# Designing a nanobody against a DUF2283 protein

The target is a DUF2283 domain-containing protein from Gloeocapsopsis, possibly a single domain of it, and the binder is a 125-residue nanobody.

Target sequence: MKFTYDKATDDAYIKFSPKSVVDSIEIEEDIVFDLDENDEVIGVEILSLKNKTPEQLRNIYRYSEYPIKNEDIQELKDIFSCFIPCGV

Starting design: QVQLQESGGGLVQAGGSLRLSCAASGRTSSTEAMGWFRKAPGKEREFVAAIRLKYGRTYYADSVKGRFAFSRDNAKNTVYLQMNSLKPEDTAVYYCVARVSDDRLYGDEELYDYWGQGTQVTVSS

This is the structural model for those sequences.
Amino acid sequence: MKFTYDKATDDAYIKFSPKSVVDSIEIEEDIVFDLDENDEVIGVEILSLKNKTPEQLRNIYRYSEYPIKNEDIQELKDIFSCFIPCGV
Amino acid sequence: QVQLQESGGGLVQAGGSLRLSCAASGRTSSTEAMGWFRKAPGKEREFVAAIRLKYGRTYYADSVKGRFAFSRDNAKNTVYLQMNSLKPEDTAVYYCVARVSDDRLYGDEELYDYWGQGTQVTVSS
């Protein structure tokens, strides 16, 4: 899993897999899931990262329509740990 | 190879508008993103805006958010930068850029493979 932050755009990207992006969906304002050919989440984009609340970040790994794999959820929790209290 | 041709630059009064165009030609099918950088005298070149071509998602520097709008015409391999509420600080040479990389660092000029010749935008007070 690779975390990238672009200061010029305030854009964060978390890539879970080297697979090619086949489709992208905006699951809510400024949060985008990248999908592979099997509709599995292989990346998450967060625009305007500085303006996101901890609750908005938690919704990423709770999103049920395109669920993130359990092994990737743990790494996401580690990335967001300073904004997401324990108990998720 | 990809070739980029900018147009639409010029002189405009503060508060005015300009629309820049950038036409891409050549082997454009592998291009993942296009964008704009600008260079003002005495300043470093800076990111202005980018678009992911496949999904049309746009990205902006904080200094231009809400004033500039990036769009595209996929049928003509052309992108547009609508510049509204122009300020003297927007005076610069504007460069159209394109890249093959799907990297998400839009503000990193080293990741752009192709650069246009630049078009001058001058905003008078």

Residues are numbered sequentially along each chain, without an antibody numbering scheme. All structures and outcomes here are computed, not measured.

The starting design sits against an acidic surface made largely of strands. In CDR2, Arg52 forms a salt bridge with target Asp34, and Arg57 with target Glu26, Asp30 and Glu45, while Tyr55 and Tyr59 pack nearby. In CDR3, Arg104 pairs with target Asp34 and Glu45, and residues 105 to 107 gather around target Asp6. Framework Phe47 rests on target Ala8 and Thr9.

Every substitution is in the binder. Each design is made from and compared with the reference, the best design so far, initially the starting one.

## Design 1

Problem: Leu105His replaces a CDR3 leucine that packs on target Thr4 and Asp6. Is this variant predicted to outperform the reference at binding?

Solution: No, it underperforms, and no reliable pose emerges. In the starting arrangement, a polar ring may be a poor replacement for leucine's packing.

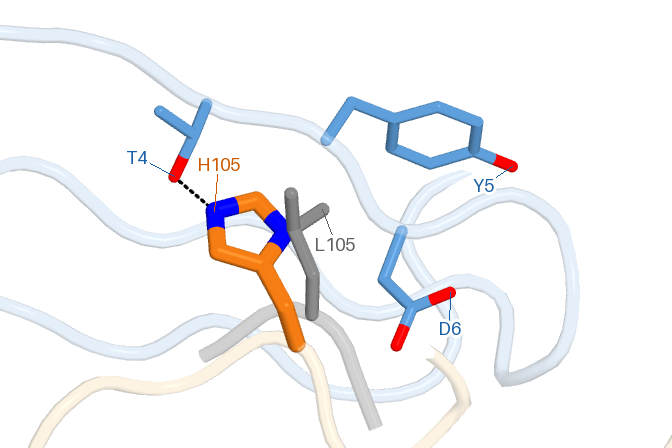
Leu105His beside target Thr4, Tyr5 and Asp6, with the old side chain gray, the new one orange and target residues blue. The close-ups each come from a single predicted structure, whose polar contacts are dashed; the discussion ignores those that don't recur across predictions.

## Design 2

Problem: Val100Asp, Leu105His and Gly107Arg alter CDR3. Val100 has no lasting target contact, Leu105 packs on target Thr4 and Asp6, and Gly107's backbone hydrogen-bonds to that aspartate. Can this variant be expected to out-bind the reference?

Solution: No, it falls far short. Its placement is uncertain, so contacts cannot show which substitution matters.

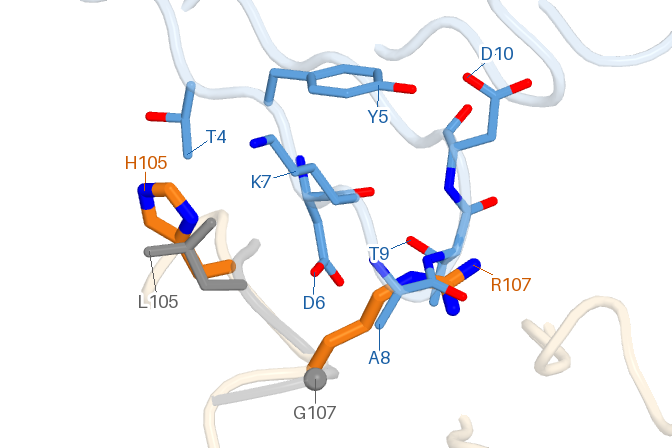
Leu105His and Gly107Arg, overlaid on the earlier pose, near target Thr4, Asp6 and Thr9.

## Design 3

Problem: Arg104Gln, Leu105Ala and Gly107Asp change the arginine that pairs with target Asp34 and Glu45 and both of those contacts near target Asp6. Does the variant show enhanced predicted affinity?

Solution: No, it is greatly diminished, with no dependable pose. Removing a positive charge and adding a negative one plausibly suits this acidic surface poorly.

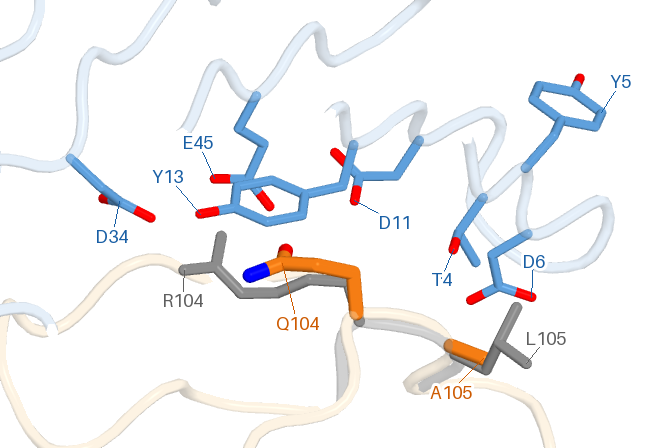
Arg104Gln and Leu105Ala, overlaid on the earlier pose, near target Asp6, Tyr13, Asp34 and Glu45.

## Design 4

Problem: This design combines Tyr55Asn, Arg104Tyr and Tyr106Gln. Tyr55 packs on target Val21, Asp23 and Ser24, Arg104 supplies two salt bridges, and Tyr106's backbone bonds to target Asp6. Is it modelled to bind less or more avidly than the reference?

Solution: Less avidly. The binder finds no clear position; lost packing and lost charge could both contribute.

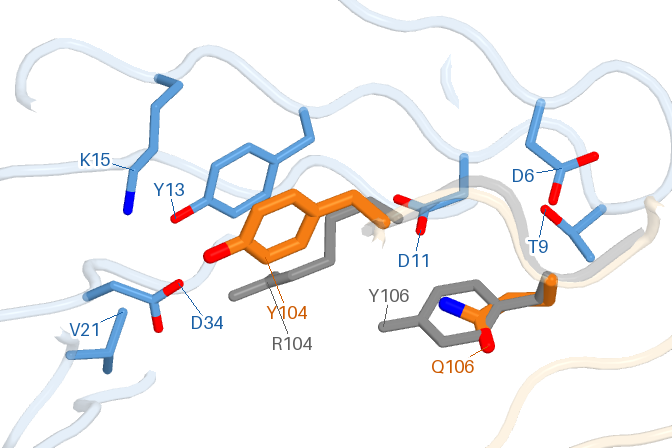
Arg104Tyr and Tyr106Gln near target Asp6, Tyr13 and Asp34.

## Design 5

Problem: Lys54Pro alters a CDR2 residue that grazes target Val21 and Val22, while Leu105Ile and Tyr106Pro alter residues touching target Asp6. Do these substitutions tend to improve or spoil predicted binding?

Solution: They spoil it badly, leaving the pose unresolved. Proline restricts the backbone and lacks an amide hydrogen, so it may disturb either loop.

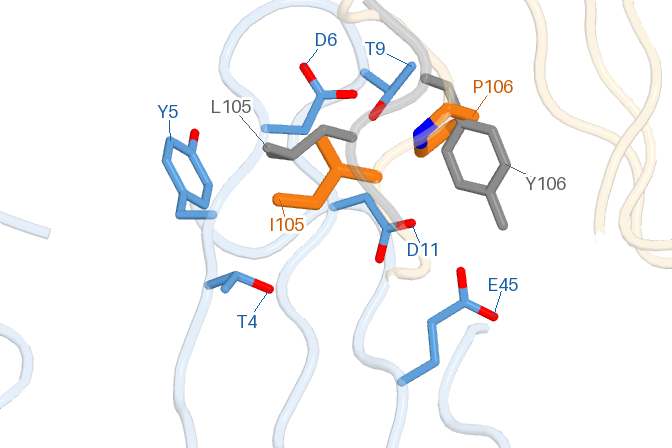
Leu105Ile and Tyr106Pro near target Thr4, Asp6 and Thr9.

## Design 6

Problem: Gly107Arg alone puts a long, positive side chain where the backbone bonds to target Asp6. Is the variant predicted to outperform the reference?

Solution: No, it underperforms by a wide margin and cannot be placed reliably. The starting arrangement may leave arginine too little room, despite the nearby acids.

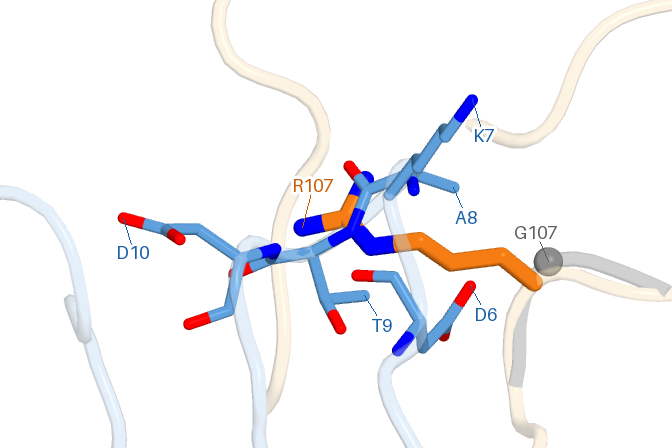
Gly107Arg, overlaid on the earlier pose, beside target Asp6, Ala8 and Thr9.

## Design 7

Problem: Tyr55Ile joins Leu105His and Gly107Arg. Besides packing, Tyr55 hydrogen-bonds to the backbone of target Val22 and Asp23; Leu105 and Gly107 touch target Asp6. Can this variant be expected to out-bind the reference?

Solution: Yes, it can, by a wide margin, and it becomes the reference with all three substitutions.

The pose shifts, and Phe47 leaves target Ala8 and Thr9. Ile55 packs on target Val21, Val22 and Asp23. His105 hydrogen-bonds to target Thr4 and packs on Thr4, Asp6 and Ala12. Arg107 forms a salt bridge with target Asp11, hydrogen-bonds to Ser48 and packs on Thr9. The shift also brings binder Asp108 near target Asp6, and binder Asp62 near target Asp30.

His105 and Arg107 each fare worse alone, so the three probably cooperate. Isoleucine may permit a pose that suits the other two, but it is not tested by itself.

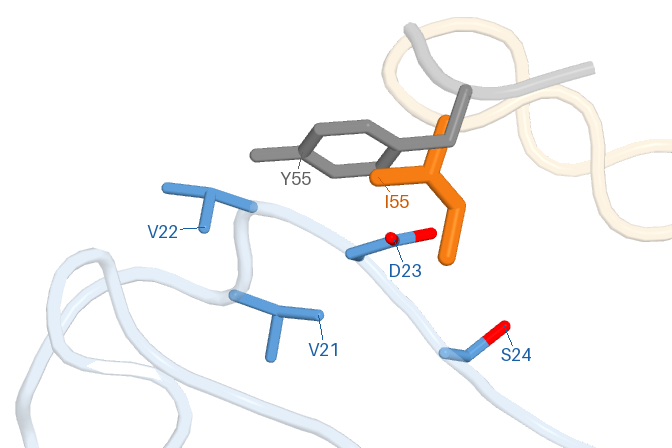
Tyr55Ile near target Val21, Val22 and Asp23, with the old binder overlaid on the new pose.

## Design 8

Problem: Lys54Gly, Arg107Gly and Asp108Ser come together. Lys54 brushes target Ser20 and Val21, Arg107 pairs with target Asp11, and Asp108 lies against target Asp6. Does the variant show enhanced predicted affinity?

Solution: No, it is sharply diminished. The pose moves: Gly107 bonds to target Asp6 through its backbone, Ser108 scarcely reaches that residue, and Gly54 has no steady contact. Ile55 slips from target Val21, Val22 and Asp23 to Ser24. Losing Arg107's anchor is a plausible cause, though not isolated.

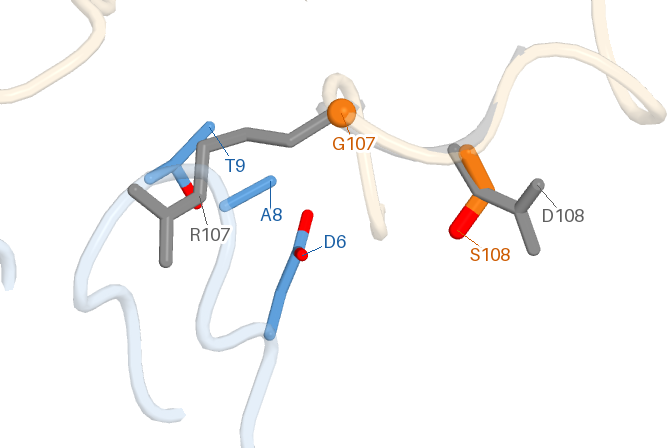
Arg107Gly and Asp108Ser near target Asp6 and Thr9, with the old binder overlaid on the new pose.

## Design 9

Problem: Asp108Ser alone replaces the CDR3 acid that lies against target Asp6. Is the variant modelled to bind less or more avidly than the reference?

Solution: More avidly, and it becomes the reference. Ser108 hydrogen-bonds to target Asp6, so a small hydroxyl apparently turns repulsion into attraction. The gain comes even though binder Glu110 now approaches target Asp6 and binder Arg104 approaches target Lys15, both like-charge pairs.

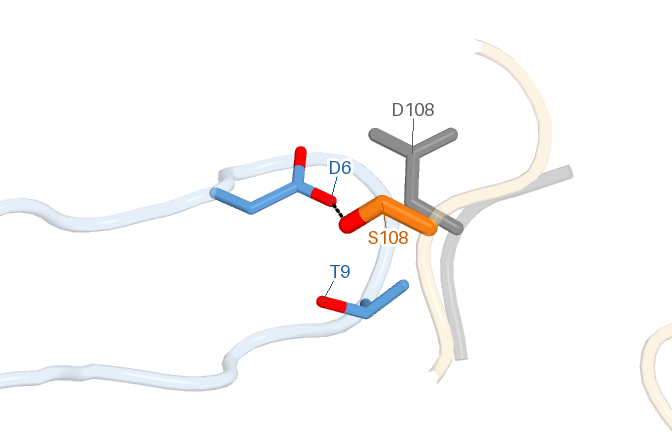
Asp108Ser beside target Asp6 and Thr9.

## Design 10

Problem: Arg52Lys, Arg57Lys and Arg107His replace arginines paired with target Asp34, Glu26 and Asp11, respectively. Do they tend to improve or spoil predicted binding?

Solution: They spoil it severely, and no trustworthy pose remains. Lysine keeps the charge but lacks arginine's broad hydrogen-bonding head, while histidine is shorter and mostly neutral. Any of these differences could matter.

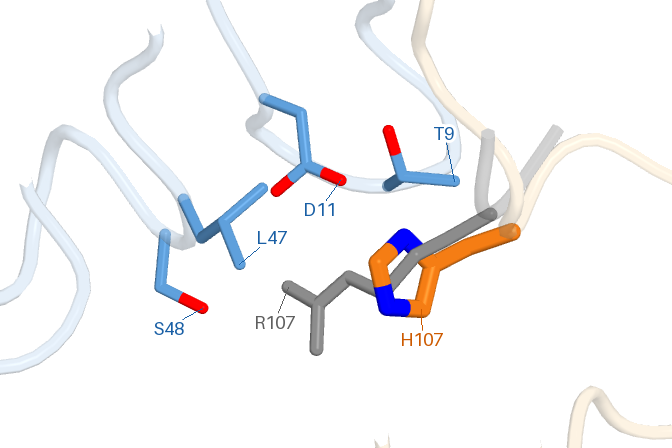
Arg107His, overlaid on the earlier pose, near target Asp11, Leu47 and Ser48.

## Design 11

Problem: Lys54Thr and Tyr112Trp change residues without steady target contacts, while Arg107Gly removes a side chain touching target Asp11, Leu47 and Ser48. Is the variant predicted to outperform the reference?

Solution: No, it underperforms heavily, and its docking is uncertain. Arg107Gly is the likeliest cause because it alone removes established contacts, but the others may affect loop shape.

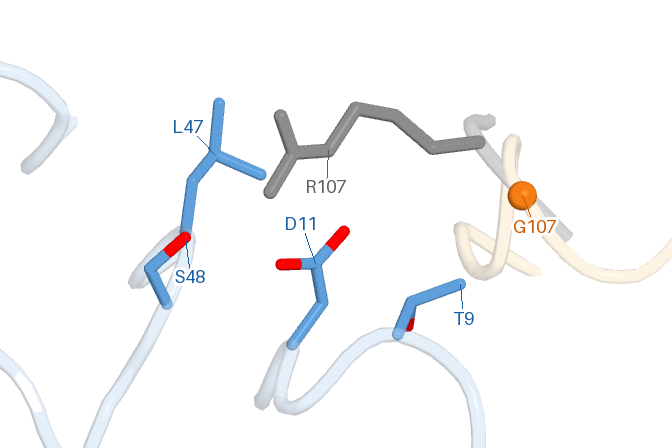
Arg107Gly, overlaid on the earlier pose, near target Asp11, Leu47 and Ser48.

## Design 12

Problem: His105Asn replaces a ring that hydrogen-bonds to target Thr4 and packs on Thr4, Tyr5 and Ala12. Can this variant be expected to out-bind the reference?

Solution: No, it falls far short, with no settled pose. Asparagine can also hydrogen-bond, which suggests that histidine's reach and flat packing surface matter in the reference's arrangement.

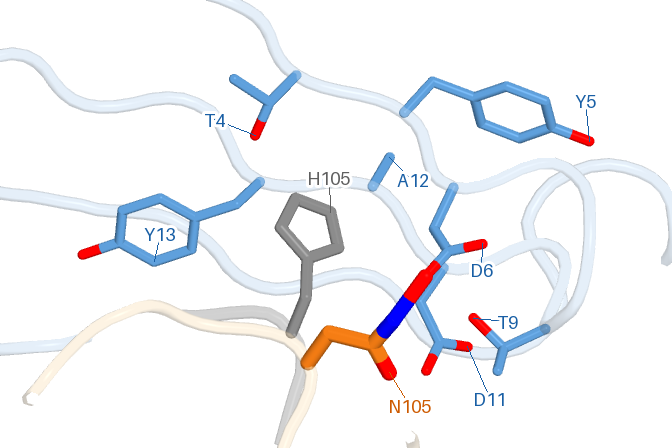
His105Asn near target Thr4, Tyr5 and Ala12.

## Design 13

Problem: Arg52Asn replaces the CDR2 arginine paired with target Asp34. Does the variant show enhanced predicted affinity?

Solution: No, it is diminished. Asn52 makes no steady contact, and Arg104 loses its hydrogen bond to target Tyr13, while also moving away from target Lys15. The short, neutral amide probably cannot replace the salt bridge, which may also steady CDR3.

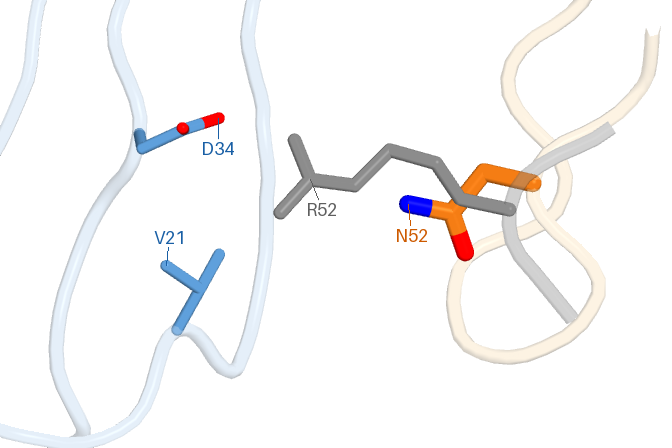
Arg52Asn near target Val21 and Asp34.

## Design 14

Problem: Ser108Tyr exchanges the serine bonded to target Asp6 for an aromatic residue. Is the variant modelled to bind less or more avidly than the reference?

Solution: Far less avidly. Tyr108 packs on target Asp6, as does His105, but the hydrogen bond from position 108 disappears. Tyrosine's hydroxyl presumably sits too far out to take over from serine's.

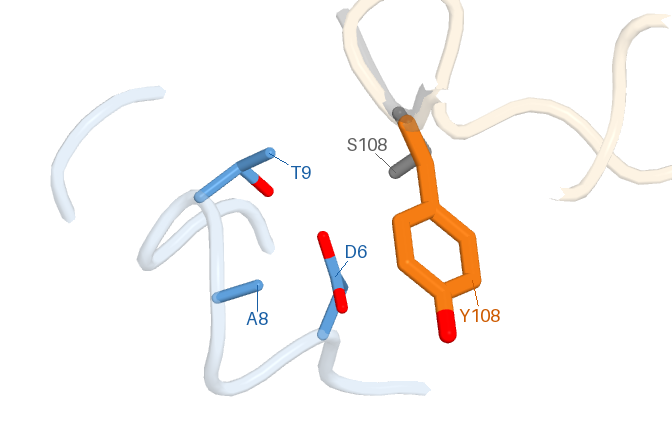
Ser108Tyr near target Asp6, Ala8 and Thr9.

## Design 15

Problem: Ile55Tyr, His105Ile and Arg107Gly replace residues that contact target Val21 to Asp23, Thr4 and Asp11, respectively. Do they tend to improve or spoil predicted binding?

Solution: They spoil it greatly. The pose shifts and contacts from the start return: Tyr55 bonds to the backbone of target Val22, Gly107 bonds to target Asp6, and Phe47 rests on target Ala8 and Thr9. Ile105 packs only on target Asp6, and framework Lys65 loses a salt bridge with target Asp30. This fits the idea that the three positions set the pose together.

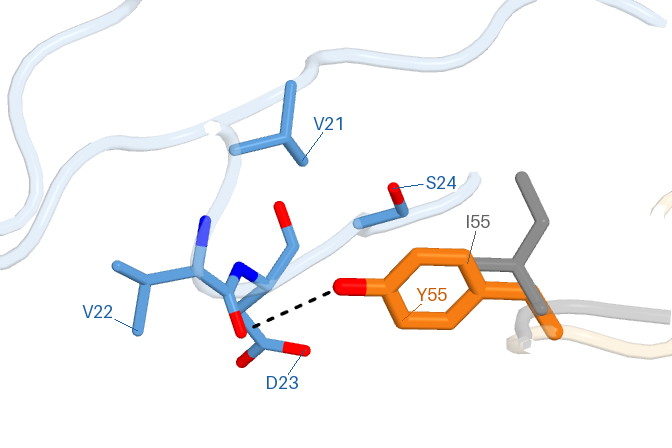
Ile55Tyr near target Val21 to Ser24, with the old binder overlaid on the new pose.

## Design 16

Problem: Arg57Ser, Tyr59Ser and Ser108Gly shorten three side chains. Arg57 contacts target Glu26 and Val32, Tyr59 target Glu45 and Leu47, and Ser108 target Asp6. Is the variant predicted to outperform the reference?

Solution: No, it underperforms greatly and has no convincing pose. The smaller residues probably cannot maintain those contacts, though their separate effects are unknown.

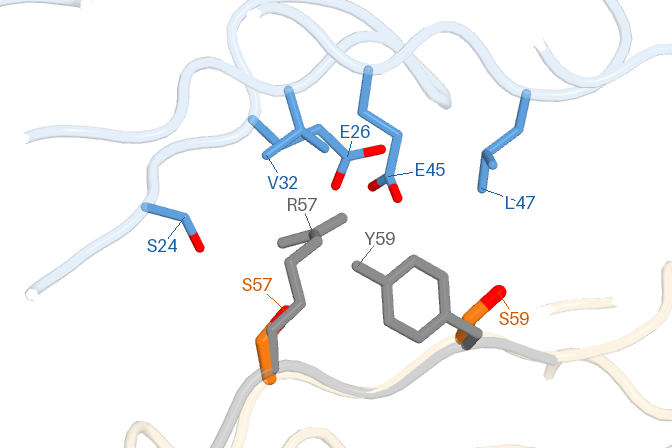
Arg57Ser and Tyr59Ser, overlaid on the earlier pose, near target Glu26, Val32, Glu45 and Leu47.

## Design 17

Problem: This design combines Lys54His, Tyr59Phe and Arg104Glu. Lys54 has no steady contact, Tyr59 hydrogen-bonds to target Glu45, and Arg104 engages target Tyr13 and Asp34 near Lys15. Can it be expected to out-bind the reference?

Solution: No, it falls far short, and its position is unclear. Phenylalanine lacks the hydroxyl, and glutamate could repel target Asp34, perhaps outweighing any attraction to Lys15.

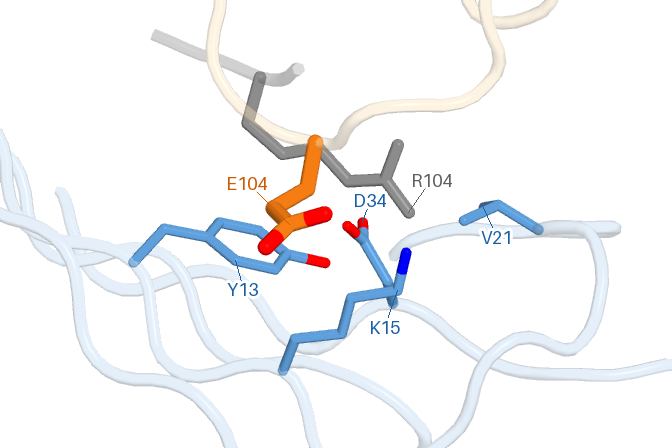
Arg104Glu near target Tyr13, Lys15 and Asp34.

## Design 18

Problem: Tyr59Arg replaces the CDR2 ring that packs on target Glu45 and Leu47 and hydrogen-bonds to Glu45. Does the variant show enhanced predicted affinity?

Solution: No, it is greatly diminished. Arg59 forms a salt bridge with target Glu45 and still packs on Leu47, while His105 gains contact with target Tyr13. These contacts do not explain the drop; tyrosine's rigid ring may simply fit better.

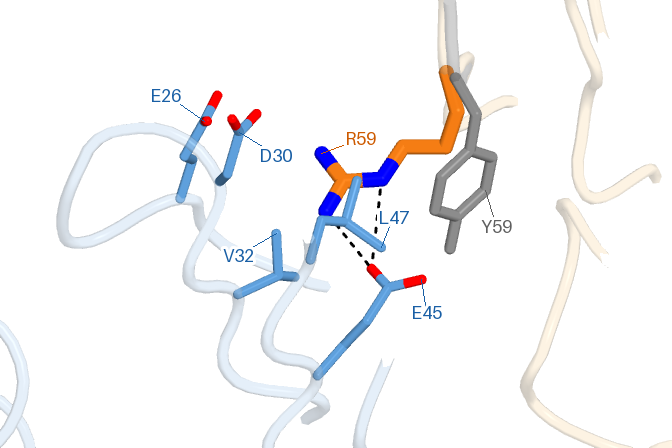
Tyr59Arg near target Glu26, Glu45 and Leu47.

## What this target wants

The best overall is design 9, carrying Tyr55Ile, Leu105His, Gly107Arg and Asp108Ser. It is predicted to bind far better than the starting design, with a confidently modelled interface.

Final design: QVQLQESGGGLVQAGGSLRLSCAASGRTSSTEAMGWFRKAPGKEREFVAAIRLKIGRTYYADSVKGRFAFSRDNAKNTVYLQMNSLKPEDTAVYYCVARVSDDRHYRSEELYDYWGQGTQVTVSS

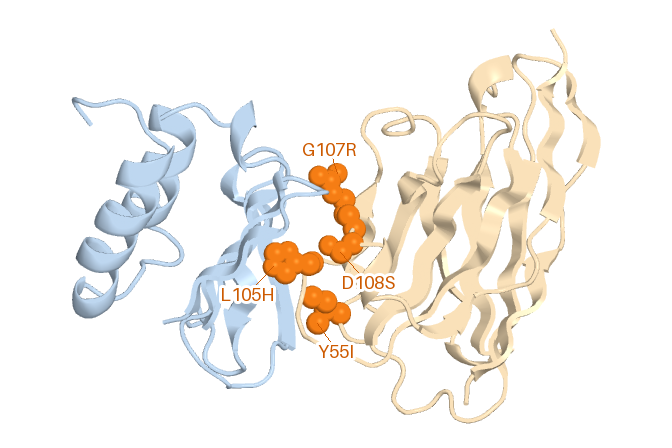
The final complex, with the target pale blue, the binder pale orange and side chains that differ from the start as orange spheres.

The predictions favor positive side chains placed against particular target acids: Arg52 and Arg104 at Asp34, Arg57 at Glu26, Arg107 at Asp11, and Lys65 at Asp30. Among these, only Arg52 is removed on its own.

They also favor three binder residues as a set: hydrophobic Ile55 against target Val21 to Asp23, the His105 ring at target Thr4, and Arg107 reaching target Asp11 and Ser48. Binder position 108 prefers a small, neutral hydrogen-bond donor facing target Asp6, and position 59 a tyrosine over target Glu45 and Leu47.

The predictions argue against an acid or a bulky ring at 108, shortening Arg52 or His105 to asparagine, and introducing His105 or Arg107 alone. They also caution against adding positive charge merely because an acid is near, since Arg59 gains a salt bridge yet is predicted to bind far worse.